# Fitting a nanobody to an acidic, tryptophan-bearing strand surface on a porin

At the centre of this site is a tryptophan, exposed on a strand and ringed by acidic side chains. A binder here must cover a broad greasy ring while satisfying the charge around it. The target is a porin domain-containing protein from Hydrogenophilus; porins are barrel-shaped proteins that form channels through outer membranes. The binder is a nanobody, a single antibody domain that makes contact mainly through three loops, CDR1 to CDR3. Every verdict on binding below rests on a computed estimate of the interface, and the structures are modelled too; nothing was measured.

Target sequence: MSVDDAGTMDAGGKKVEAGWSKAGDVRAWEVAAGFSPAEHWEIGVAWDREKDHASRERDRGGSLSVKWVPVQTDTGWSVGALFELGHRQWRSHATDEKDTYQTMSALGLATYRTNAHVIHLNVGVARDTQSDENTAVWGLGYEYELAETVALLAQYYGEEGSSPVRGVGVRWTVAEGMKVGVMVDRTTGRDRETAVALSWAWEF

Starting nanobody: QVQLVETGGGLVQPGGSLRLSCTASGFTLSKRLITWYRQAPGKQRELVAVILSKDDSTNYTDSVRGRFTISRDNTKNMVYLQMNSLKPEDTAVYYCNVYRYGSWGQGTQVTVSS

Modelled complex:
């Protein structure tokens, strides 16, 4: 899911994640690793690459994130924040040019859990060194526990100045601490684009 | 939602010239990485020109190098694509795009026909 949860691993917990996505002629890969040095805290690093095969453009980058969830519950509200810094490079093989830029974001996170239902809320700001402007970002996520090992997912998210995205998916627990997932996302409005994403996660 | 608006397309004979314009209301195009793309019927969208964010340096694909010129006018908040020595192969819908901004405009049709 692109909407973040207000939750961390237990202290000393570790995770690795991998993903693949396709939207039209754009394909992307991502990998991430996370570590919780203390209760209510999670530090992550990620690397991703996306390539537009039609225009022969590529964007790749790395990021560092910190998640803090001071209020974390199994039922009811959990509340936290997520901060991220990134460094990215755009490149075009068509013109043999490249450009680099920095990104940063801060999100407020909330998650409500009741029975088989989970709702996620994200509200925050993002900024990059090219525009030097703050952009509002937001997200709404929903999970339904269809079975002990299967969750249905829905999301609706966006940022200021762009068309919102809506999506649905499924997440399976395939082994202890190991999950796989599929999301189908579509932008709304006049720039409609459908994306398929595959994900894998392992928490140990 | 901010949209980019492309104008200046039309019908022209081979060897002719057109100047395309790109603008956005309420959004600054200066200091941005701006690209021009084109898409002919039944073909994939291809990048034709770029102007870089940090130094306004420009570059082009080989098929248009020497014939097309991308430029930026910060006082008017506009980006241009000057197209000279047009060929029938240049017939396409032309789009401008701001890198990392998620919206495409409607584009402007350029038709080069004798």

Residues are counted sequentially along each chain, not by an antibody scheme. The tryptophan is the target's W90. In the starting model, the binder's L33 (CDR1), V50 (CDR2) and Y99 (CDR3) all packed against it. Around them, the binder's N59 hydrogen-bonded to the target's E97 and to the backbone of T95, S53 hydrogen-bonded to D99, and R32 formed a salt bridge with E133. This design was the first incumbent.

## Trial 1: Y to V at position 99

Following Y to V at position 99, in CDR3, the target was predicted to be bound worse than by the incumbent, which stayed in place. Y99 had packed on the target's D59, W90 and Y101 and hydrogen-bonded to D59. V99 kept only W90. Valine is smaller and has no hydroxyl, which probably explains the loss. The binder's R32 also lost its salt bridge with E133.

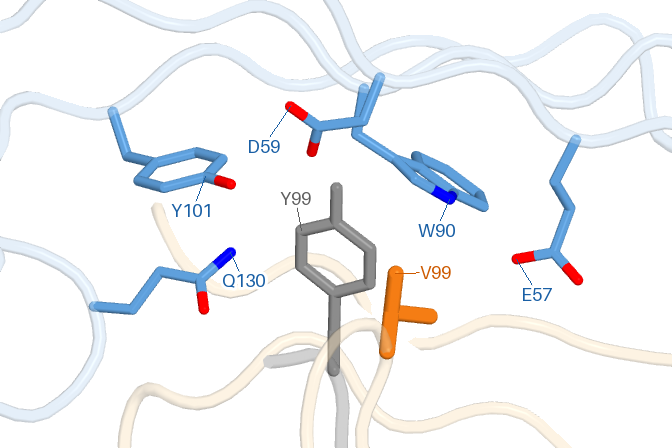
Y to V at position 99, with the old side chain in gray, the new one in orange and target residues including D59, W90 and Y101 in blue. In every panel, a dashed line is a polar contact in that particular model; the text follows the consensus of the predictions, so the two can differ.

## Trial 2: R to F at position 32, V to L at position 50, Y to F at position 101

If the binder underwent these three mutations, in CDR1, CDR2 and CDR3 respectively, its complex with the target was expected to form less readily, so the incumbent was kept. R32 had reached the target's S131 and E133, V50 had packed on W90, T95 and E97, and Y101 had touched G161. The triple mutant's placement was too uncertain to read new contacts. Phenylalanine cannot replace arginine's charge beside E133, a plausible part of the cost, but the three changes cannot be separated.

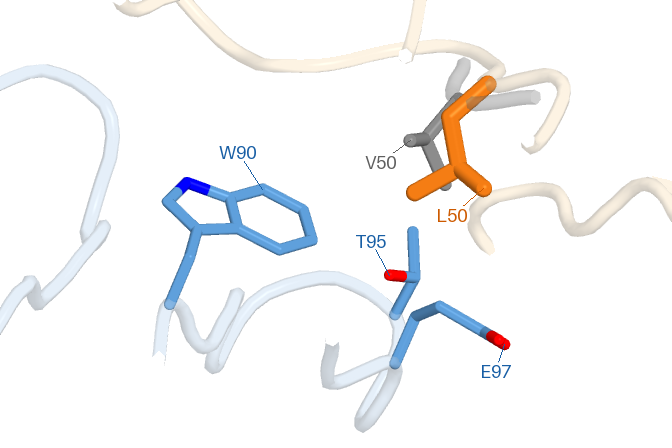
V to L at position 50, near the target's W90, T95 and E97.

## Trial 3: S to Y at position 53, N to H at position 59

Binding was evaluated computationally for this CDR2 pair, which was predicted to hurt it badly; the incumbent stood. S53 had hydrogen-bonded to the target's D99 through both side chain and backbone, and N59 had bonded to E97 and the backbone of T95. No reliable placement emerged for the mutant. Tyrosine is far bulkier than serine, so crowding near D99 is a reasonable suspicion, though either mutation could be responsible.

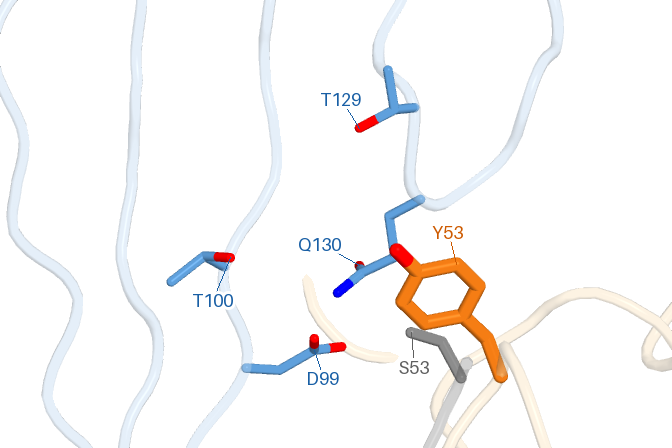
S to Y at position 53, near the target's D99, T100, T129 and Q130.

## Trial 4: V to Q at position 50

V to Q at position 50 appeared strongly detrimental to binding in the prediction, and the design was set aside. This CDR2 valine had sat against the target's W90, T95 and E97. With glutamine, the model could not settle on a trustworthy pose. As the only mutation, it points to the position itself: a polar amide is probably a poor substitute for a small greasy side chain against W90.

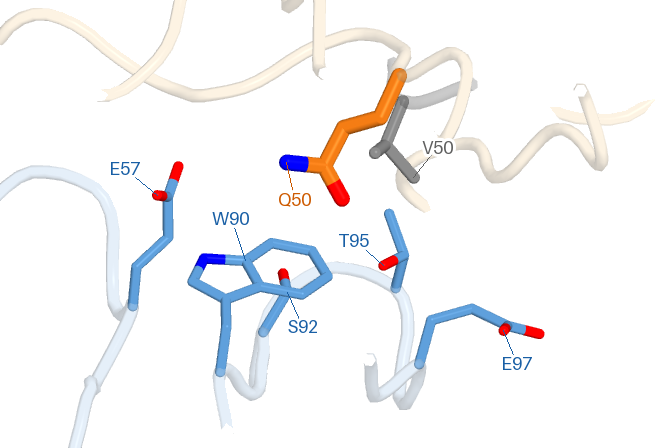
V to Q at position 50, near the target's W90, T95 and E97.

## Trial 5: N to Y at position 59, R to W at position 100, Y to R at position 101

Following these mutations, one in CDR2 and two in CDR3, the target was predicted to be bound far worse than by the incumbent, which was retained. N59 had held E97 and the backbone of T95. R100 had packed on and hydrogen-bonded to the target's Y101, despite lying near the like-charged R88, and the binder's own Y101 had packed on G161. The new pose was unreliable. Replacing N59 removes an amide suited to those hydrogen bonds, but the blame cannot be divided among the three.

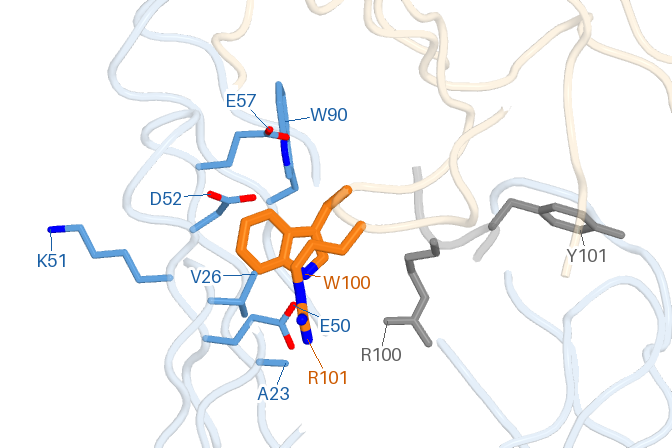
R to W at position 100 and Y to R at position 101, laid onto the earlier design's pose, with target residues including E50, D52, E57 and W90.

## Trial 6: R to N at position 32, L to W at position 33, R to Y at position 100

If the binder underwent these mutations, two in CDR1 and one in CDR3, its complex was expected to form much less readily, and the incumbent remained. L33 had packed on the target's W90 and D99, between R32's contacts with S131 and E133 and R100's with Y101. No dependable contacts could be read afterwards. Two arginines were lost from a surface rich in acids, which may have mattered, as may the much larger side chain at position 33.

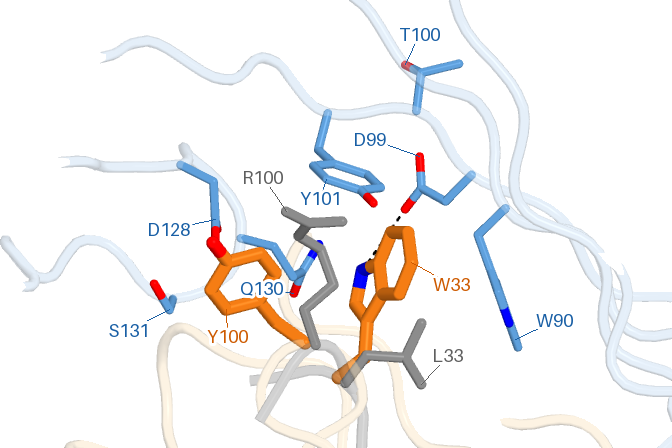
L to W at position 33 and R to Y at position 100, with target residues including W90, D99, Y101 and Q130.

## Trial 7: L to N at position 33, K to Y at position 54, R to I at position 100

Binding was evaluated in the model for this trio, spread over all three CDRs, and the mutations were predicted to hurt it severely; the incumbent was unchanged. L33 had covered the target's W90 and D99, R100 had engaged Y101, and K54 had made only marginal contact with D99. The mutant's pose was not dependable. Asparagine is a poor greasy partner for W90, and isoleucine carries no charge, but neither effect was isolated.

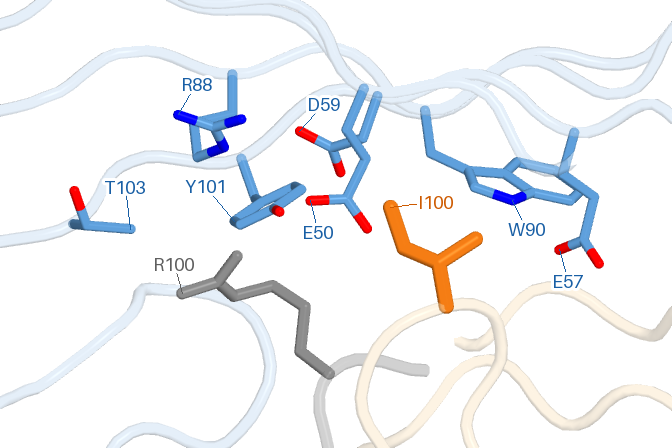
R to I at position 100, laid onto the earlier design's pose, with target residues including D59, R88, W90 and Y101.

## Trial 8: I to V at position 34, S to E at position 57, Y to L at position 99

This combination appeared beneficial to binding in the prediction, and the triple mutant became the incumbent. At position 99, leucine gave up tyrosine's hydrogen bond to the target's D59 but packed on W90, Y101 and Q130. The binder's L33 gained a backbone hydrogen bond to Q130. Position 34, in CDR1, made no steady contact before or after, while E57, in CDR2, came near the like-charged E97. Better greasy cover around W90 is the likeliest source of the gain, though the three were not tested apart.

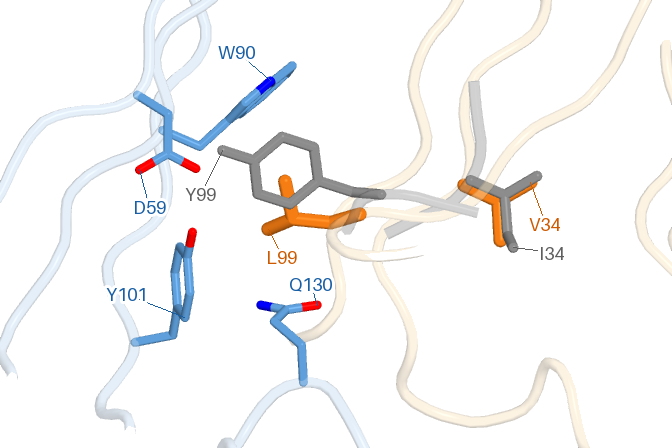
Y to L at position 99 and I to V at position 34, with the target's D59, W90, Y101 and Q130.

## Trial 9: L to Q at position 99, R to M at position 100

Following this CDR3 pair, the target was predicted to be bound worse than by the incumbent, so neither mutation was carried forward. Q99 kept W90 but lost the target's Y101 and Q130. M100 moved among E50, D52, E57 and D59, and its backbone hydrogen-bonded to E57. The binder's Y101 gained a hydrogen bond to D59, while L33 lost its bond to Q130. An uncharged methionine is probably a weak match for so many acids.

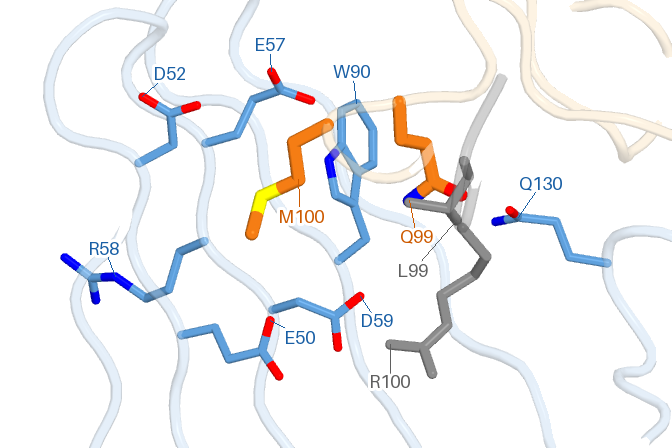
R to M at position 100 and L to Q at position 99, with the old binder laid onto the new pose and target residues including E50, D52, E57 and W90.

## Trial 10: R to Y at position 32

If the binder underwent R to Y at position 32, its complex was expected to form much less readily; the incumbent held. In that incumbent, this CDR1 arginine packed on the target's S131. The tyrosine version gave no trustworthy pose. Here the mutation stood alone, so position 32 clearly matters to the prediction, probably because tyrosine lacks the positive charge that suits nearby D132 and E133.

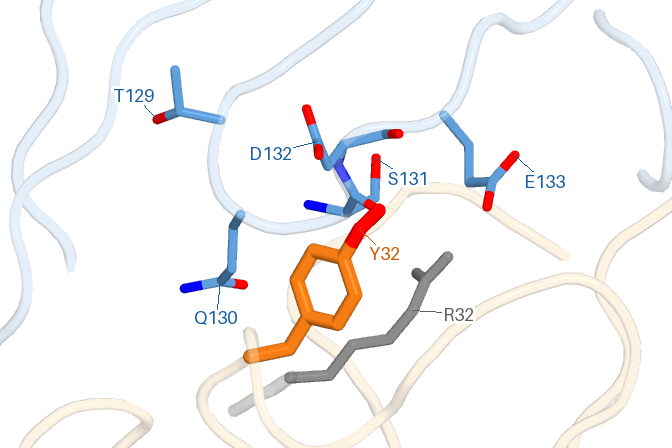
R to Y at position 32, near the target's Q130, S131, D132 and E133.

## Trial 11: L to K at position 52, S to Y at position 53, L to N at position 99

Binding was evaluated computationally for these mutations, two in CDR2 and one in CDR3, and they were predicted to hurt it greatly. The incumbent stayed. L52 had packed on the target's E97, S53 had hydrogen-bonded to D99, and L99 had covered W90, Y101 and Q130. The altered complex could not be placed reliably. Polar asparagine probably covers W90 poorly, but the trial does not single it out.

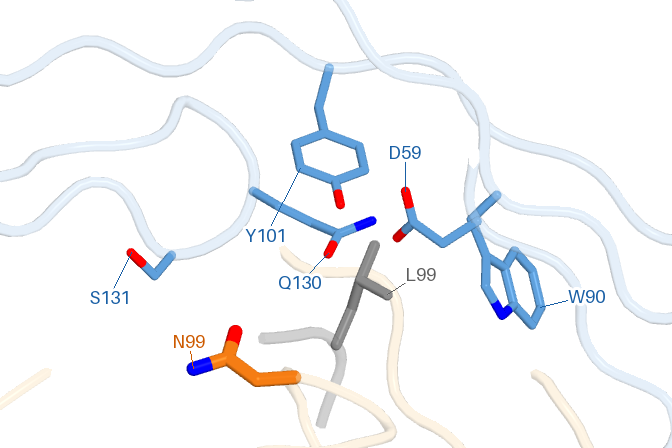
L to N at position 99, with target residues including W90, Y101 and Q130.

## Trial 12: L to M at position 99

L to M at position 99 appeared strongly detrimental to binding in the prediction, and leucine was kept. M99 still packed on the target's W90 and Y101 but lost Q130, and L33's backbone hydrogen bond to Q130 went too. Methionine is greasy but more flexible, which may weaken the fit. Even so, these modest contact changes do not fully explain so large a drop.

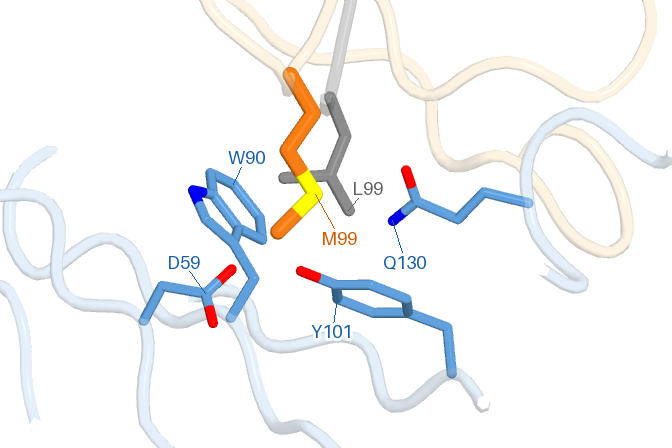
L to M at position 99, with the target's D59, W90, Y101 and Q130.

## Trial 13: R to N at position 100

Following R to N at position 100, in CDR3, the target was predicted to be bound worse than by the incumbent, which was kept. N100 preserved both the packing on the target's Y101 and the hydrogen bond to it, and it removed the like charge near R88. The listed contacts therefore do not explain the decline. One possibility is that the lost positive charge had been favorable beside acids such as D59 and D128.

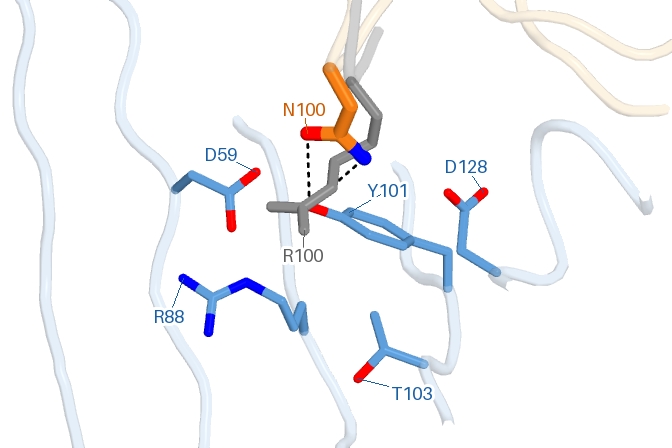
R to N at position 100, with target residues including D59, R88, Y101 and D128.

## Trial 14: S to T at position 53, T to R at position 58, N to H at position 59

If the binder underwent these three CDR2 mutations, its complex was expected to form far less readily, and the incumbent stood. S53 had bonded to the target's D99, N59 had bonded to E97 and the backbone of T95, and T58 had only grazed E97. No new contact could be read with confidence. Histidine's ring may not reproduce asparagine's compact hydrogen bonding, but its effect was not isolated.

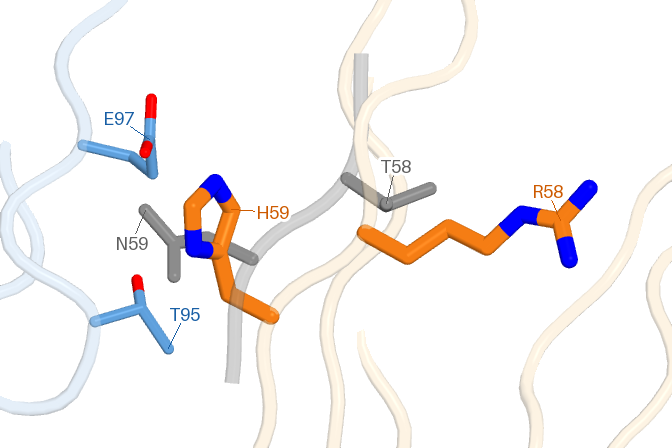
N to H at position 59 and T to R at position 58, near the target's T95 and E97.

## Trial 15: R to Y at position 32, V to R at position 50, Y to L at position 101

Binding was evaluated in the model for these mutations, one in each CDR, which were predicted to hurt it badly; none was carried forward. R32 had packed on the target's S131, V50 on W90, T95 and E97, and Y101 had lain loosely near G161. The mutant's pose was unreliable. R to Y at position 32 had already done great harm alone in the predictions, and a charged side chain at position 50 probably suits W90 poorly.

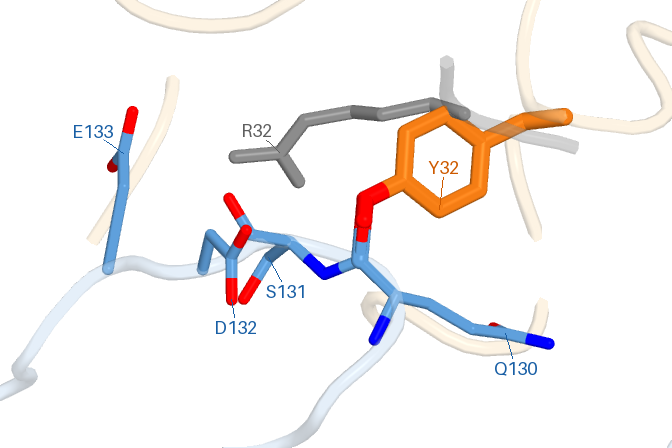
R to Y at position 32, near the target's Q130, S131, D132 and E133.

## Trial 16: S to G at position 53

S to G at position 53 appeared beneficial to binding in the prediction, and the glycine design became the incumbent. S53 had hydrogen-bonded to the target's D99; G53 made no steady contact. The binder's W104, a framework residue, gained packing on D191. The lost bond cannot account for the gain, though removing a side chain may have eased a tight spot.

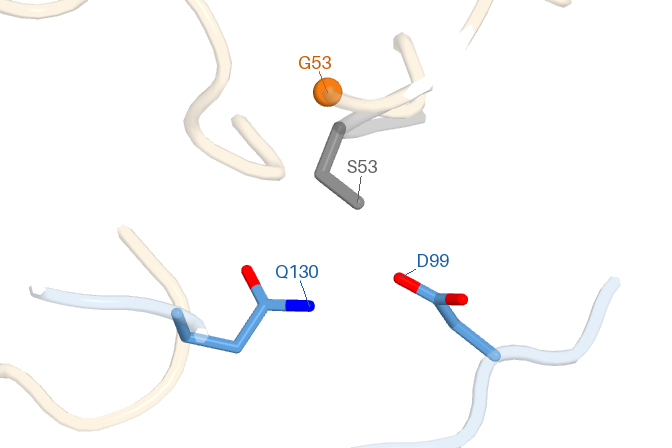
S to G at position 53, near the target's D99 and Q130.

## Trial 17: Y to L at position 101, G to R at position 102

This CDR3 pair appeared beneficial to binding in the prediction, and the double mutant replaced the incumbent. Y101 had only brushed the target's G161, and L101 made no steady contact. R102 came loosely near D191, where opposite charges may help. That contact is slight, the binder's Q106 lost its packing on R190, and the two mutations were not separated, so the cause remains uncertain.

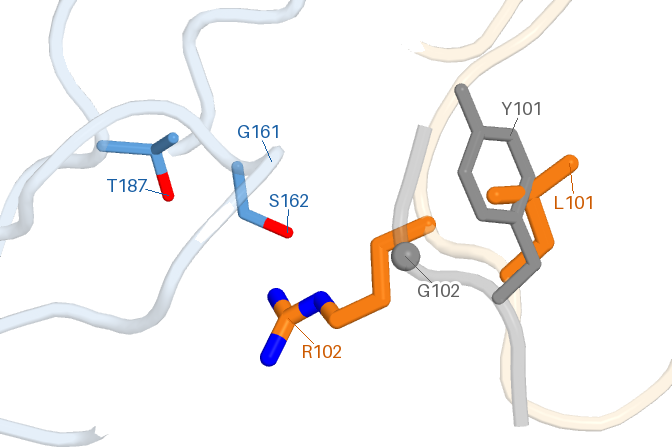
G to R at position 102 and Y to L at position 101, near the target's G161, S162 and T187.

## The design that emerged

The last double mutant was the overall best, predicted to bind far better than the starting nanobody, with a confidently modelled interface.

Final nanobody: QVQLVETGGGLVQPGGSLRLSCTASGFTLSKRLVTWYRQAPGKQRELVAVILGKDDETNYTDSVRGRFTISRDNTKNMVYLQMNSLKPEDTAVYYCNVLRLRSWGQGTQVTVSS

It carried six mutations: V34, G53, E57, L99, L101 and R102. In its model, the binder's L33, V50 and L99 covered the target's W90, R32 hydrogen-bonded to the backbone of Q130, and R100 formed a salt bridge with D128.

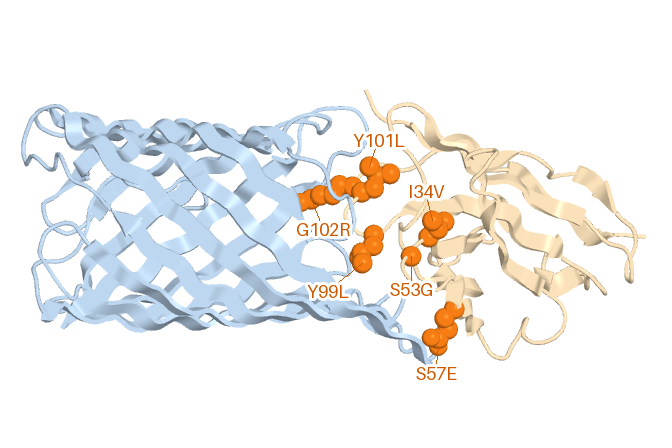
The whole final complex, with the target in pale blue, the binder in pale orange and the side chains that differ from the start as orange spheres.

## What this target wants from a binder

The predictions favor a greasy core over the target's W90. At position 50 that means a small, nonpolar valine: glutamine alone was predicted to be very costly, while leucine and arginine also fared poorly, though in combinations. At position 99 leucine looks best. Valine and methionine each fell short when tested alone, and the polar replacements did so in company. L33 is worth keeping, since both combinations that replaced it did badly.

Around that core, the predictions favor positive charge facing the target's acids. R32 should stay, because tyrosine alone was strongly disfavored there. R100 should probably stay too: asparagine alone was worse, and no combination that replaced it helped. N59 is best left as the partner of E97 and T95, although its replacements were never tested alone.

At position 53 less appears to be more. Glycine improved the prediction, while tyrosine and threonine appeared only in failing combinations. The gains involving positions 34, 57, 101 and 102 came in groups, so they are better treated as leads than as rules. Above all, the predictions warn against polar groups facing W90 and against giving up the arginines beside the acidic rim.